The binder covered a mostly helical surface of a GCN5-related N-acetyltransferase from Waddliaceae, along with a neighbouring loop. It lay against this patch with several β-strands and a loop of its own.

Target sequence: MAENMQLKFKRLDNSIECIGFDCGEEALNKFLSLRALTEMSQRLSVTTVALDQRTASIIGFYSISPTQIAKESLSKREGRGVPYDLVPGIRIGRLAISKKYQGKGFGAKLLRHALQKCLKISEEFGGRVVVVDAKNEMVAAFYERYGFKSIKDDPLVFVLKVSTLVKIENKGDTI

Starting binder, a 71-residue minibinder: MEEVIDLDDVEEVISAVYVPSAGETLGLVRIKGKIRIAIYSEGEFYYDVDDKKQEELLKYFKKAKEEAAKQ

Predicted structure:
Amino acid sequence: MAENMQLKFKRLDNSIECIGFDCGEEALNKFLSLRALTEMSQRLSVTTVALDQRTASIIGFYSISPTQIAKESLSKREGRGVPYDLVPGIRIGRLAISKKYQGKGFGAKLLRHALQKCLKISEEFGGRVVVVDAKNEMVAAFYERYGFKSIKDDPLVFVLKVSTLVKIENKGDTI
Amino acid sequence: MEEVIDLDDVEEVISAVYVPSAGETLGLVRIKGKIRIAIYSEGEFYYDVDDKKQEELLKYFKKAKEEAAKQ
Repeated sequence: MAENMQLKFKRLDNSIECIGFDCGEEALNKFLSLRALTEMSQRLSVTTVALDQRTASIIGFYSISPTQIAKESLSKREGRGVPYDLVPGIRIGRLAISKKYQGKGFGAKLLRHALQKCLKISEEFGGRVVVVDAKNEMVAAFYERYGFKSIKDDPLVFVLKVSTLVKIENKGDTI
Repeated sequence: MEEVIDLDDVEEVISAVYVPSAGETLGLVRIKGKIRIAIYSEGEFYYDVDDKKQEELLKYFKKAKEEAAKQ
């Protein structure tokens, strides 16, 4: 299903029709249609969409924003060498796939694109970790497959060191 | 009179448009069984309960949709 489709990633703008996007979570559907562009104008988050090039349908989207994580919430390995109490990071605050495209590997493609963007941002701005929120065990298992680990005190918040992404890119391996 | 609402109270999003000059999004939505123009601005979601104001907002919404389509 996903293997032969042409994907186009772009920053959300006013030309993109968001009505009709349905990932099965109304809060995420409504975020895309009602909040995403306004949040971008306020510099609260940046939303990227993945489009089916043939139909212009939204396959999925993710949103990123700056964040900080208390060093004491991280493992020693994740916090090692950071001389700050608050560890700078990049949050992927939302990641959603349209029902029409679910179960076909598009979630992995979307996450890979988001992680590559986080790596690029870290090169220009900083950011030691990527942070995600997992609202249920199925979402948590998805992120754990990619090397994310929950923080102490909050089993629903997961982190991945940006240095892990650098190592993957240097080997030329798939994330 | 404007009423702040939770996004969870929106039963359906029929249409929406971002208005760059105002920095806000207008939604044509169903709330409590009625179709309303609601506004997302400055972290709050709200609508005017006055039907006459809603008629004016609908005209504004339609104009905003036309302007967005010209880009």

All structures and binding outcomes here were computed, and none was measured. Each round mutated the working design, the best binder so far, and was compared with it.

## Round 1: positions 24 and 46

With E to M at position 24 and Y to R at position 46, predicted affinity rose. Strand residue 24 only grazed target T38 before and after, and 46 made no lasting contact. Binder K65 gained a salt bridge to target E17, but the mutated residues' own contacts did not explain the improvement. Both mutations were kept.

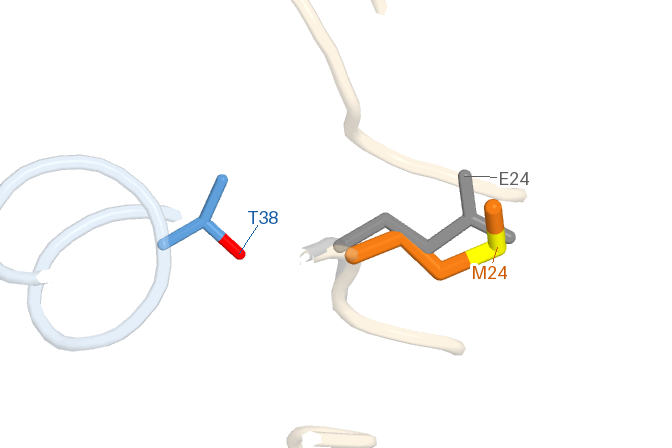
E to M at position 24 near target T38, with the old side chain gray, the new one orange and target residues blue. These views use one predicted model apiece and draw its polar contacts as dashes; only those that persist from model to model count as bonds in the text.

## Round 2: position 16

A to D at position 16 was predicted to weaken binding greatly, leaving no reliable pose. On the second strand, A16 had lightly touched target I19, S33 and L34. A carboxylate was probably costly to bury in that largely nonpolar spot.

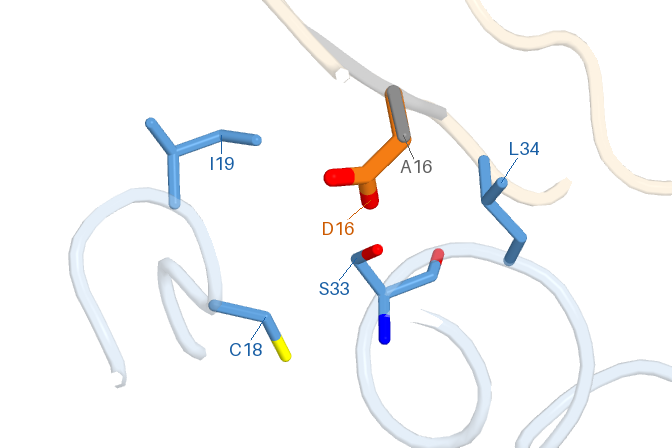
A to D at position 16, with target C18, I19, S33 and L34.

## Round 3: positions 7 and 18

L to E at position 7 and Y to F at position 18 came out ahead in the prediction. Loop residue 7 kept its hold on target K30 and traded packing against target R35 for a salt bridge. Strand residue 18 lost its hydrogen bond to target S41 and its packing on N14, but still lay against L37, T38 and S41.

Binder T25 also gained a hydrogen bond to the target's L34 backbone, while the K65 salt bridge disappeared. The new charge pair may have helped, though neither mutation was isolated. Both were carried forward.

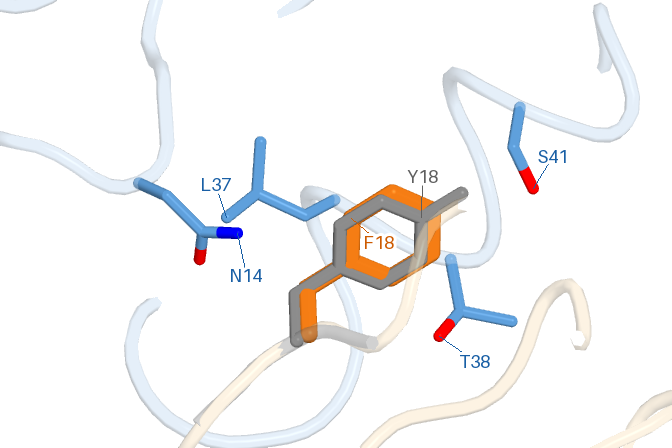
Y to F at position 18, with target N14, L37, T38 and S41.

## Round 4: positions 7 and 18

Predicted affinity fell sharply with E to D at position 7 and F to V at position 18. No dependable pose emerged. Both side chains became shorter, and valine perhaps could not cover target L37, T38 and S41 as the ring had.

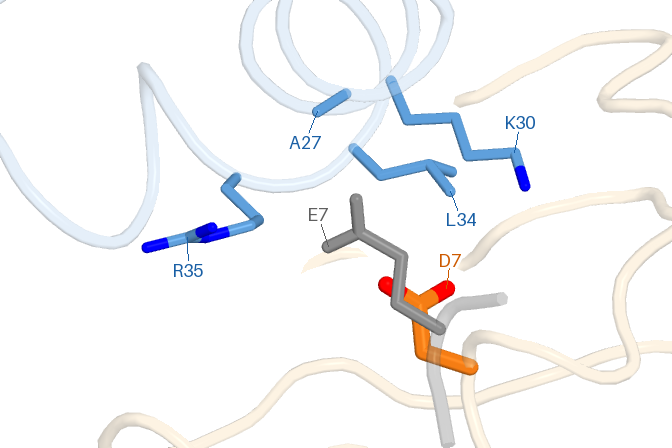
E to D at position 7, overlaid on the earlier pose, with target A27, K30, L34 and R35.

## Round 5: positions 13 and 17

V to L at position 13 with V to S at position 17 ranked far lower in the prediction, without a convincing pose. Binder V13 had rested against target I19 and L34, while V17 just brushed N14. Losing two β-branched residues may have unsettled the second strand.

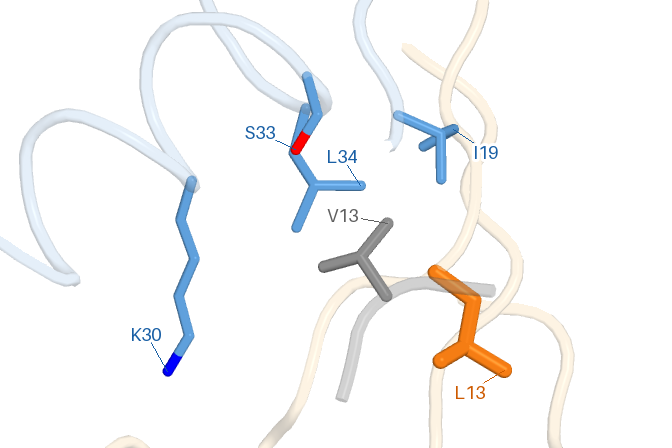
V to L at position 13, overlaid on the earlier pose, with target I19, K30, S33 and L34.

## Round 6: positions 16 and 18

A to K at position 16 and F to L at position 18 came out far behind in the prediction. The binder could not be placed reliably. Lysine brought bulk and charge beside target I19 and L34, and leucine removed the ring from L37 and T38. Either could have been responsible.

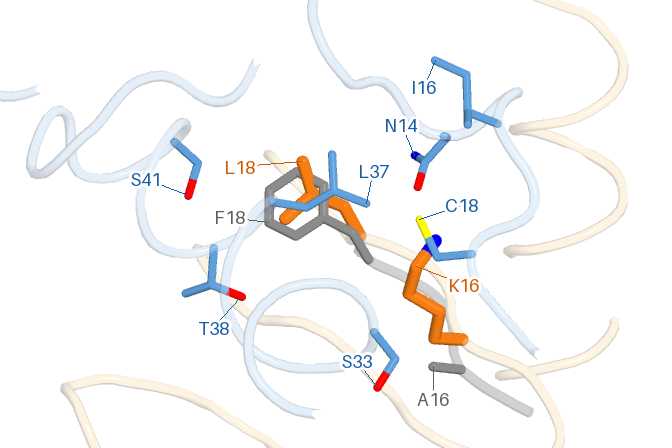
A to K at position 16 and F to L at position 18, with target N14, S33, L37, T38 and S41.

## Round 7: positions 7 and 18

E to D at position 7 and F to Y at position 18 were together predicted to weaken binding. D7 kept the salt bridge to target R35 but stopped packing against K30. Y18 recovered its hydrogen bond to target S41 and its packing on N14, which evidently did not rescue the pair.

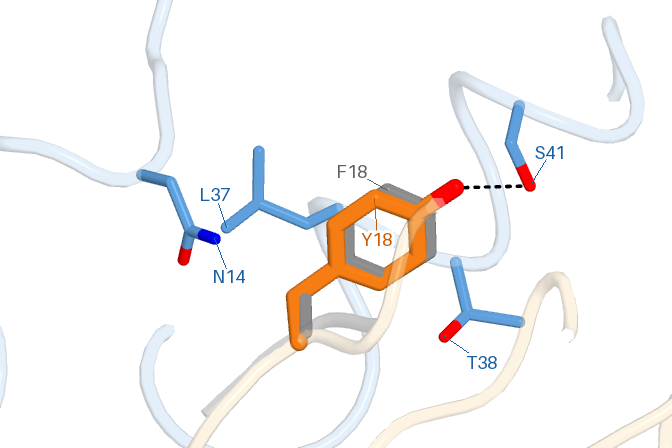
F to Y at position 18, with target N14, L37, T38 and S41.

## Round 8: positions 10 and 45

After V to D at position 10 and F to W at position 45, predicted affinity dropped steeply. There was no trustworthy pose. Binder V10, in the loop, had packed against target K30, and F45, on the fifth strand, against L34 and R35. The new charge or the larger ring could have disrupted these contacts.

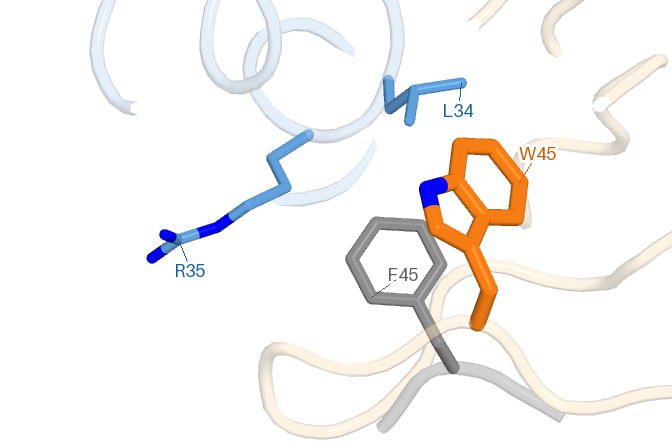
F to W at position 45, overlaid on the earlier pose, with target L34 and R35.

## Round 9: positions 18 and 40

F to G at position 18 with Y to R at position 40 ranked much lower in the prediction, with no settled pose. Binder Y40 had lain across target R35, T38 and E39, hydrogen bonding to E39. Two interface rings went at once, and arginine may also have been repelled by R35.

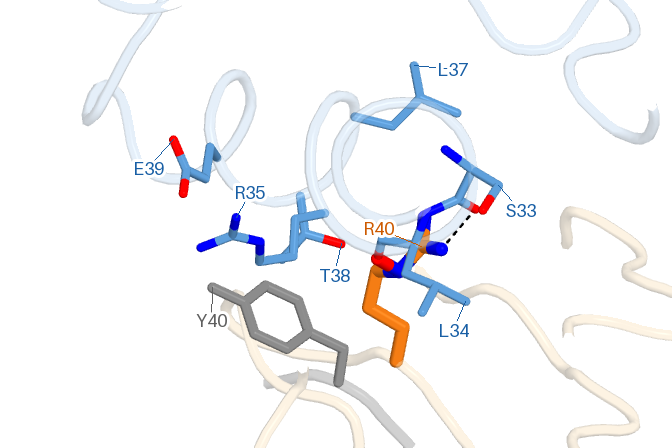
Y to R at position 40, with target L34, R35, T38 and E39.

## Round 10: positions 7 and 42

E to D at position 7 and E to Q at position 42 were predicted to weaken binding severely. D7 again lost its packing on target K30, while loop residue 42 stayed peripheral. Binder Y40 shifted toward target L34, losing its T38 packing and E39 hydrogen bond, and binder T25 lost its bond to the L34 backbone. That wider rearrangement may account for the size of the drop.

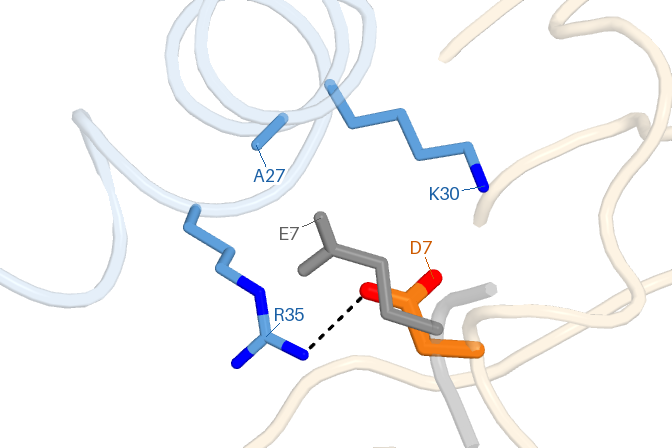
E to D at position 7, with target A27, K30 and R35.

## Round 11: position 10

V to A at position 10 lowered predicted affinity. The backbone hydrogen bond to target K30 survived, but the packing against it vanished, and binder T25, Y40 and F45 also lost contacts. Valine's bulk apparently helped seat the rest of the interface.

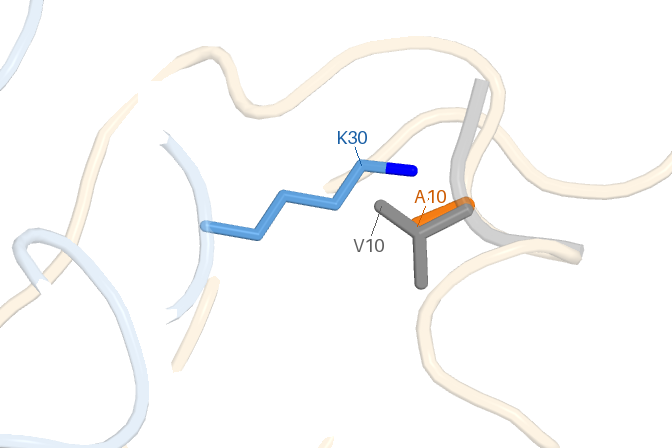
V to A at position 10, beside target K30.

## Round 12: position 10

V to D at position 10, alone, came out far behind in the prediction. It gave no credible pose and was sufficient to reproduce round 8's collapse. Despite the charge on target K30, this position seemed to need nonpolar contact, presumably with the lysine's aliphatic stem.

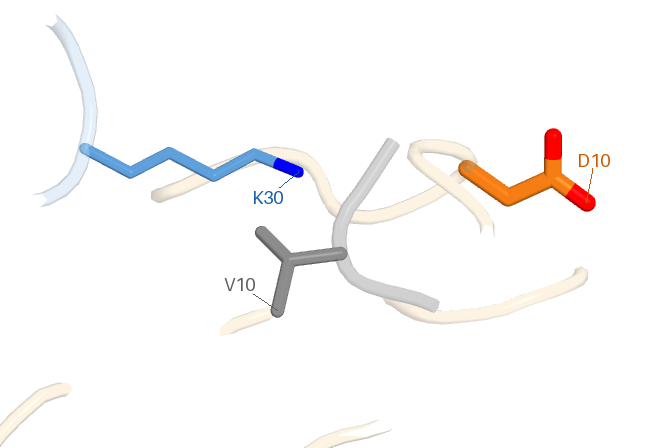
V to D at position 10, overlaid on the earlier pose, beside target K30.

## Round 13: position 18

With only F to L at position 18, predicted affinity plunged and the pose became uncertain. Both phenylalanine and tyrosine had docked here, suggesting that target L37, T38 and S41 suited a broad, flat ring and that hydrophobicity was not enough.

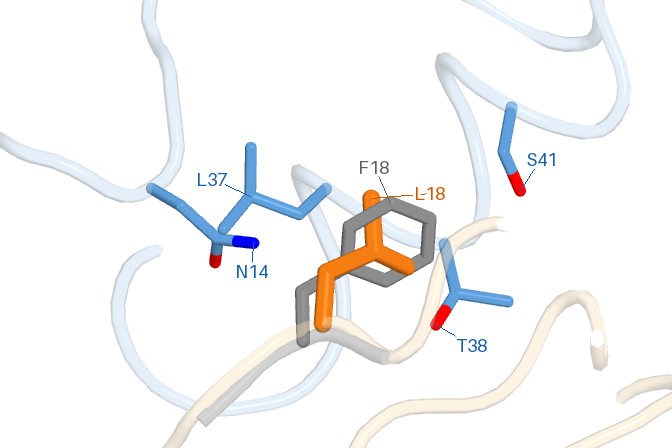
F to L at position 18, with target N14, L37, T38 and S41.

## Round 14: positions 23 and 25

G to H at position 23 and T to W at position 25 ranked far lower in the prediction. No clear pose was found. On the third strand, G23 had skimmed target T38 and S41, and T25 had hydrogen bonded to T38 and the L34 backbone. The rings probably crowded the helix, and tryptophan lacked threonine's hydroxyl.

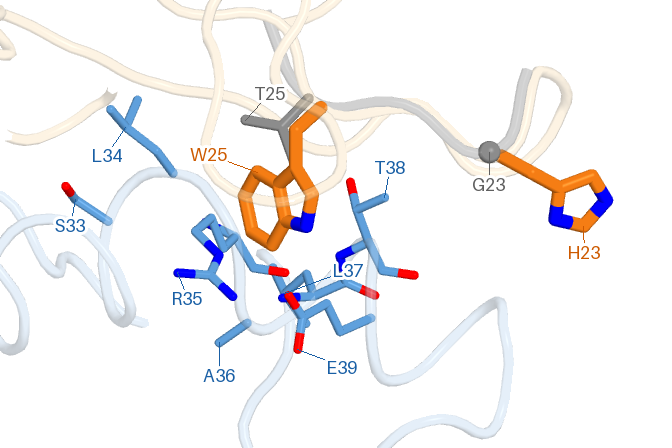
G to H at position 23 and T to W at position 25, overlaid on the earlier pose, with target L34, R35, L37 and T38.

## Round 15: position 10

V to I at position 10 was predicted to strengthen binding, and it joined the working design. The backbone hydrogen bond and packing with target K30 persisted. No new contact explained the gain, though the extra carbon plausibly made a snugger fit.

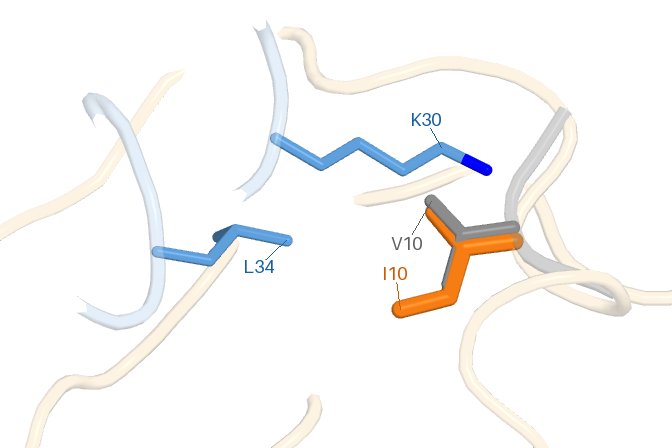
V to I at position 10, with target K30 and L34.

## Round 16: positions 16 and 38

A to S at position 16 and A to V at position 38 left predicted affinity about level. Serine added a hydrogen bond to the target's S33 backbone, while binder residue 38 remained without stable target contact. Neither was kept.

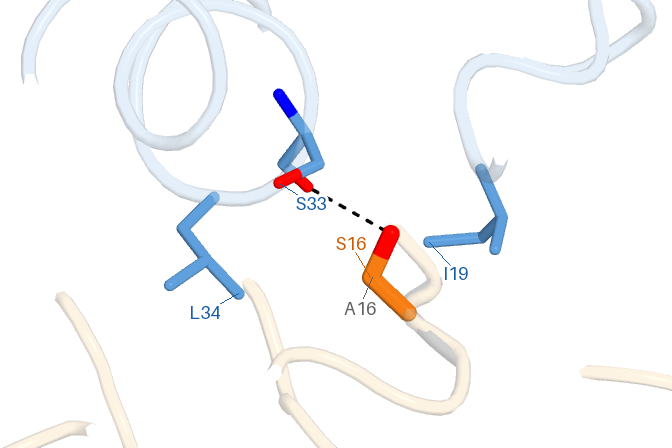
A to S at position 16, with target I19, S33 and L34.

## Round 17: position 16

A to S at position 16, by itself, ranked about the same in the prediction and was not adopted. The bond to target S33 returned, as did the salt bridge from binder K65 to target E17. Desolvating the hydroxyl may have cost what its bond gained.

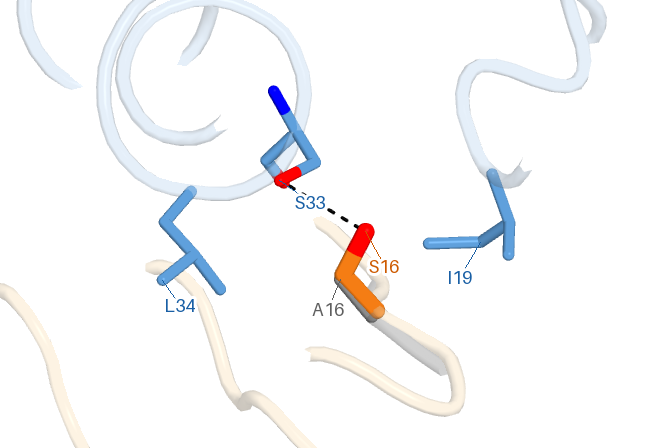
A to S at position 16, beside target I19, S33 and L34.

## What the target wants

The best design came from round 15 and carried E7, I10, F18, M24 and R46. It ranked far above the start in the prediction, with a confidently modelled interface.

Final binder: MEEVIDEDDIEEVISAVFVPSAGMTLGLVRIKGKIRIAIYSEGEFRYDVDDKKQEELLKYFKKAKEEAAKQ

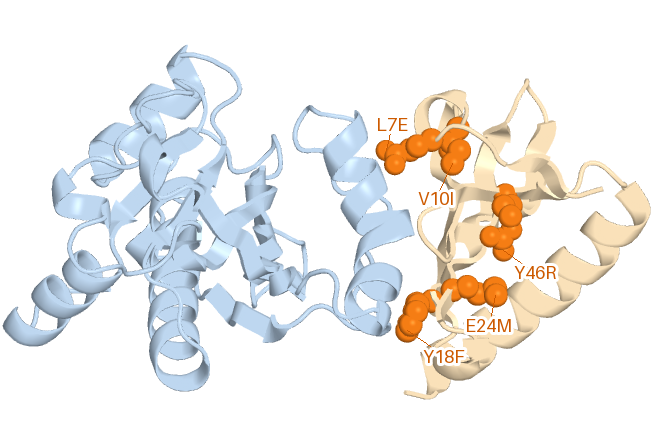
The final complex, with the target pale blue, the binder pale orange and side chains that differ from the start as orange spheres.

The predictions favor a branched, nonpolar residue at binder position 10 against target K30, with isoleucine the best tried, and an aromatic ring at 18 over target L37, T38 and S41. Position 16 suits something small and uncharged. Glutamate at 7 both packs on K30 and pairs with target R35, although it was never tested alone.

Binder V13, T25, Y40 and F45 complete the interface, with nonpolar packing on target L34, a hydroxyl for T38 and rings against R35. They seem worth keeping, but were only mutated in pairs. The clearest things to avoid are aspartate at 10 or 16, alanine at 10 and leucine at 18. Added hydrogen bonds did not by themselves raise predicted affinity, and close packing appeared to matter more.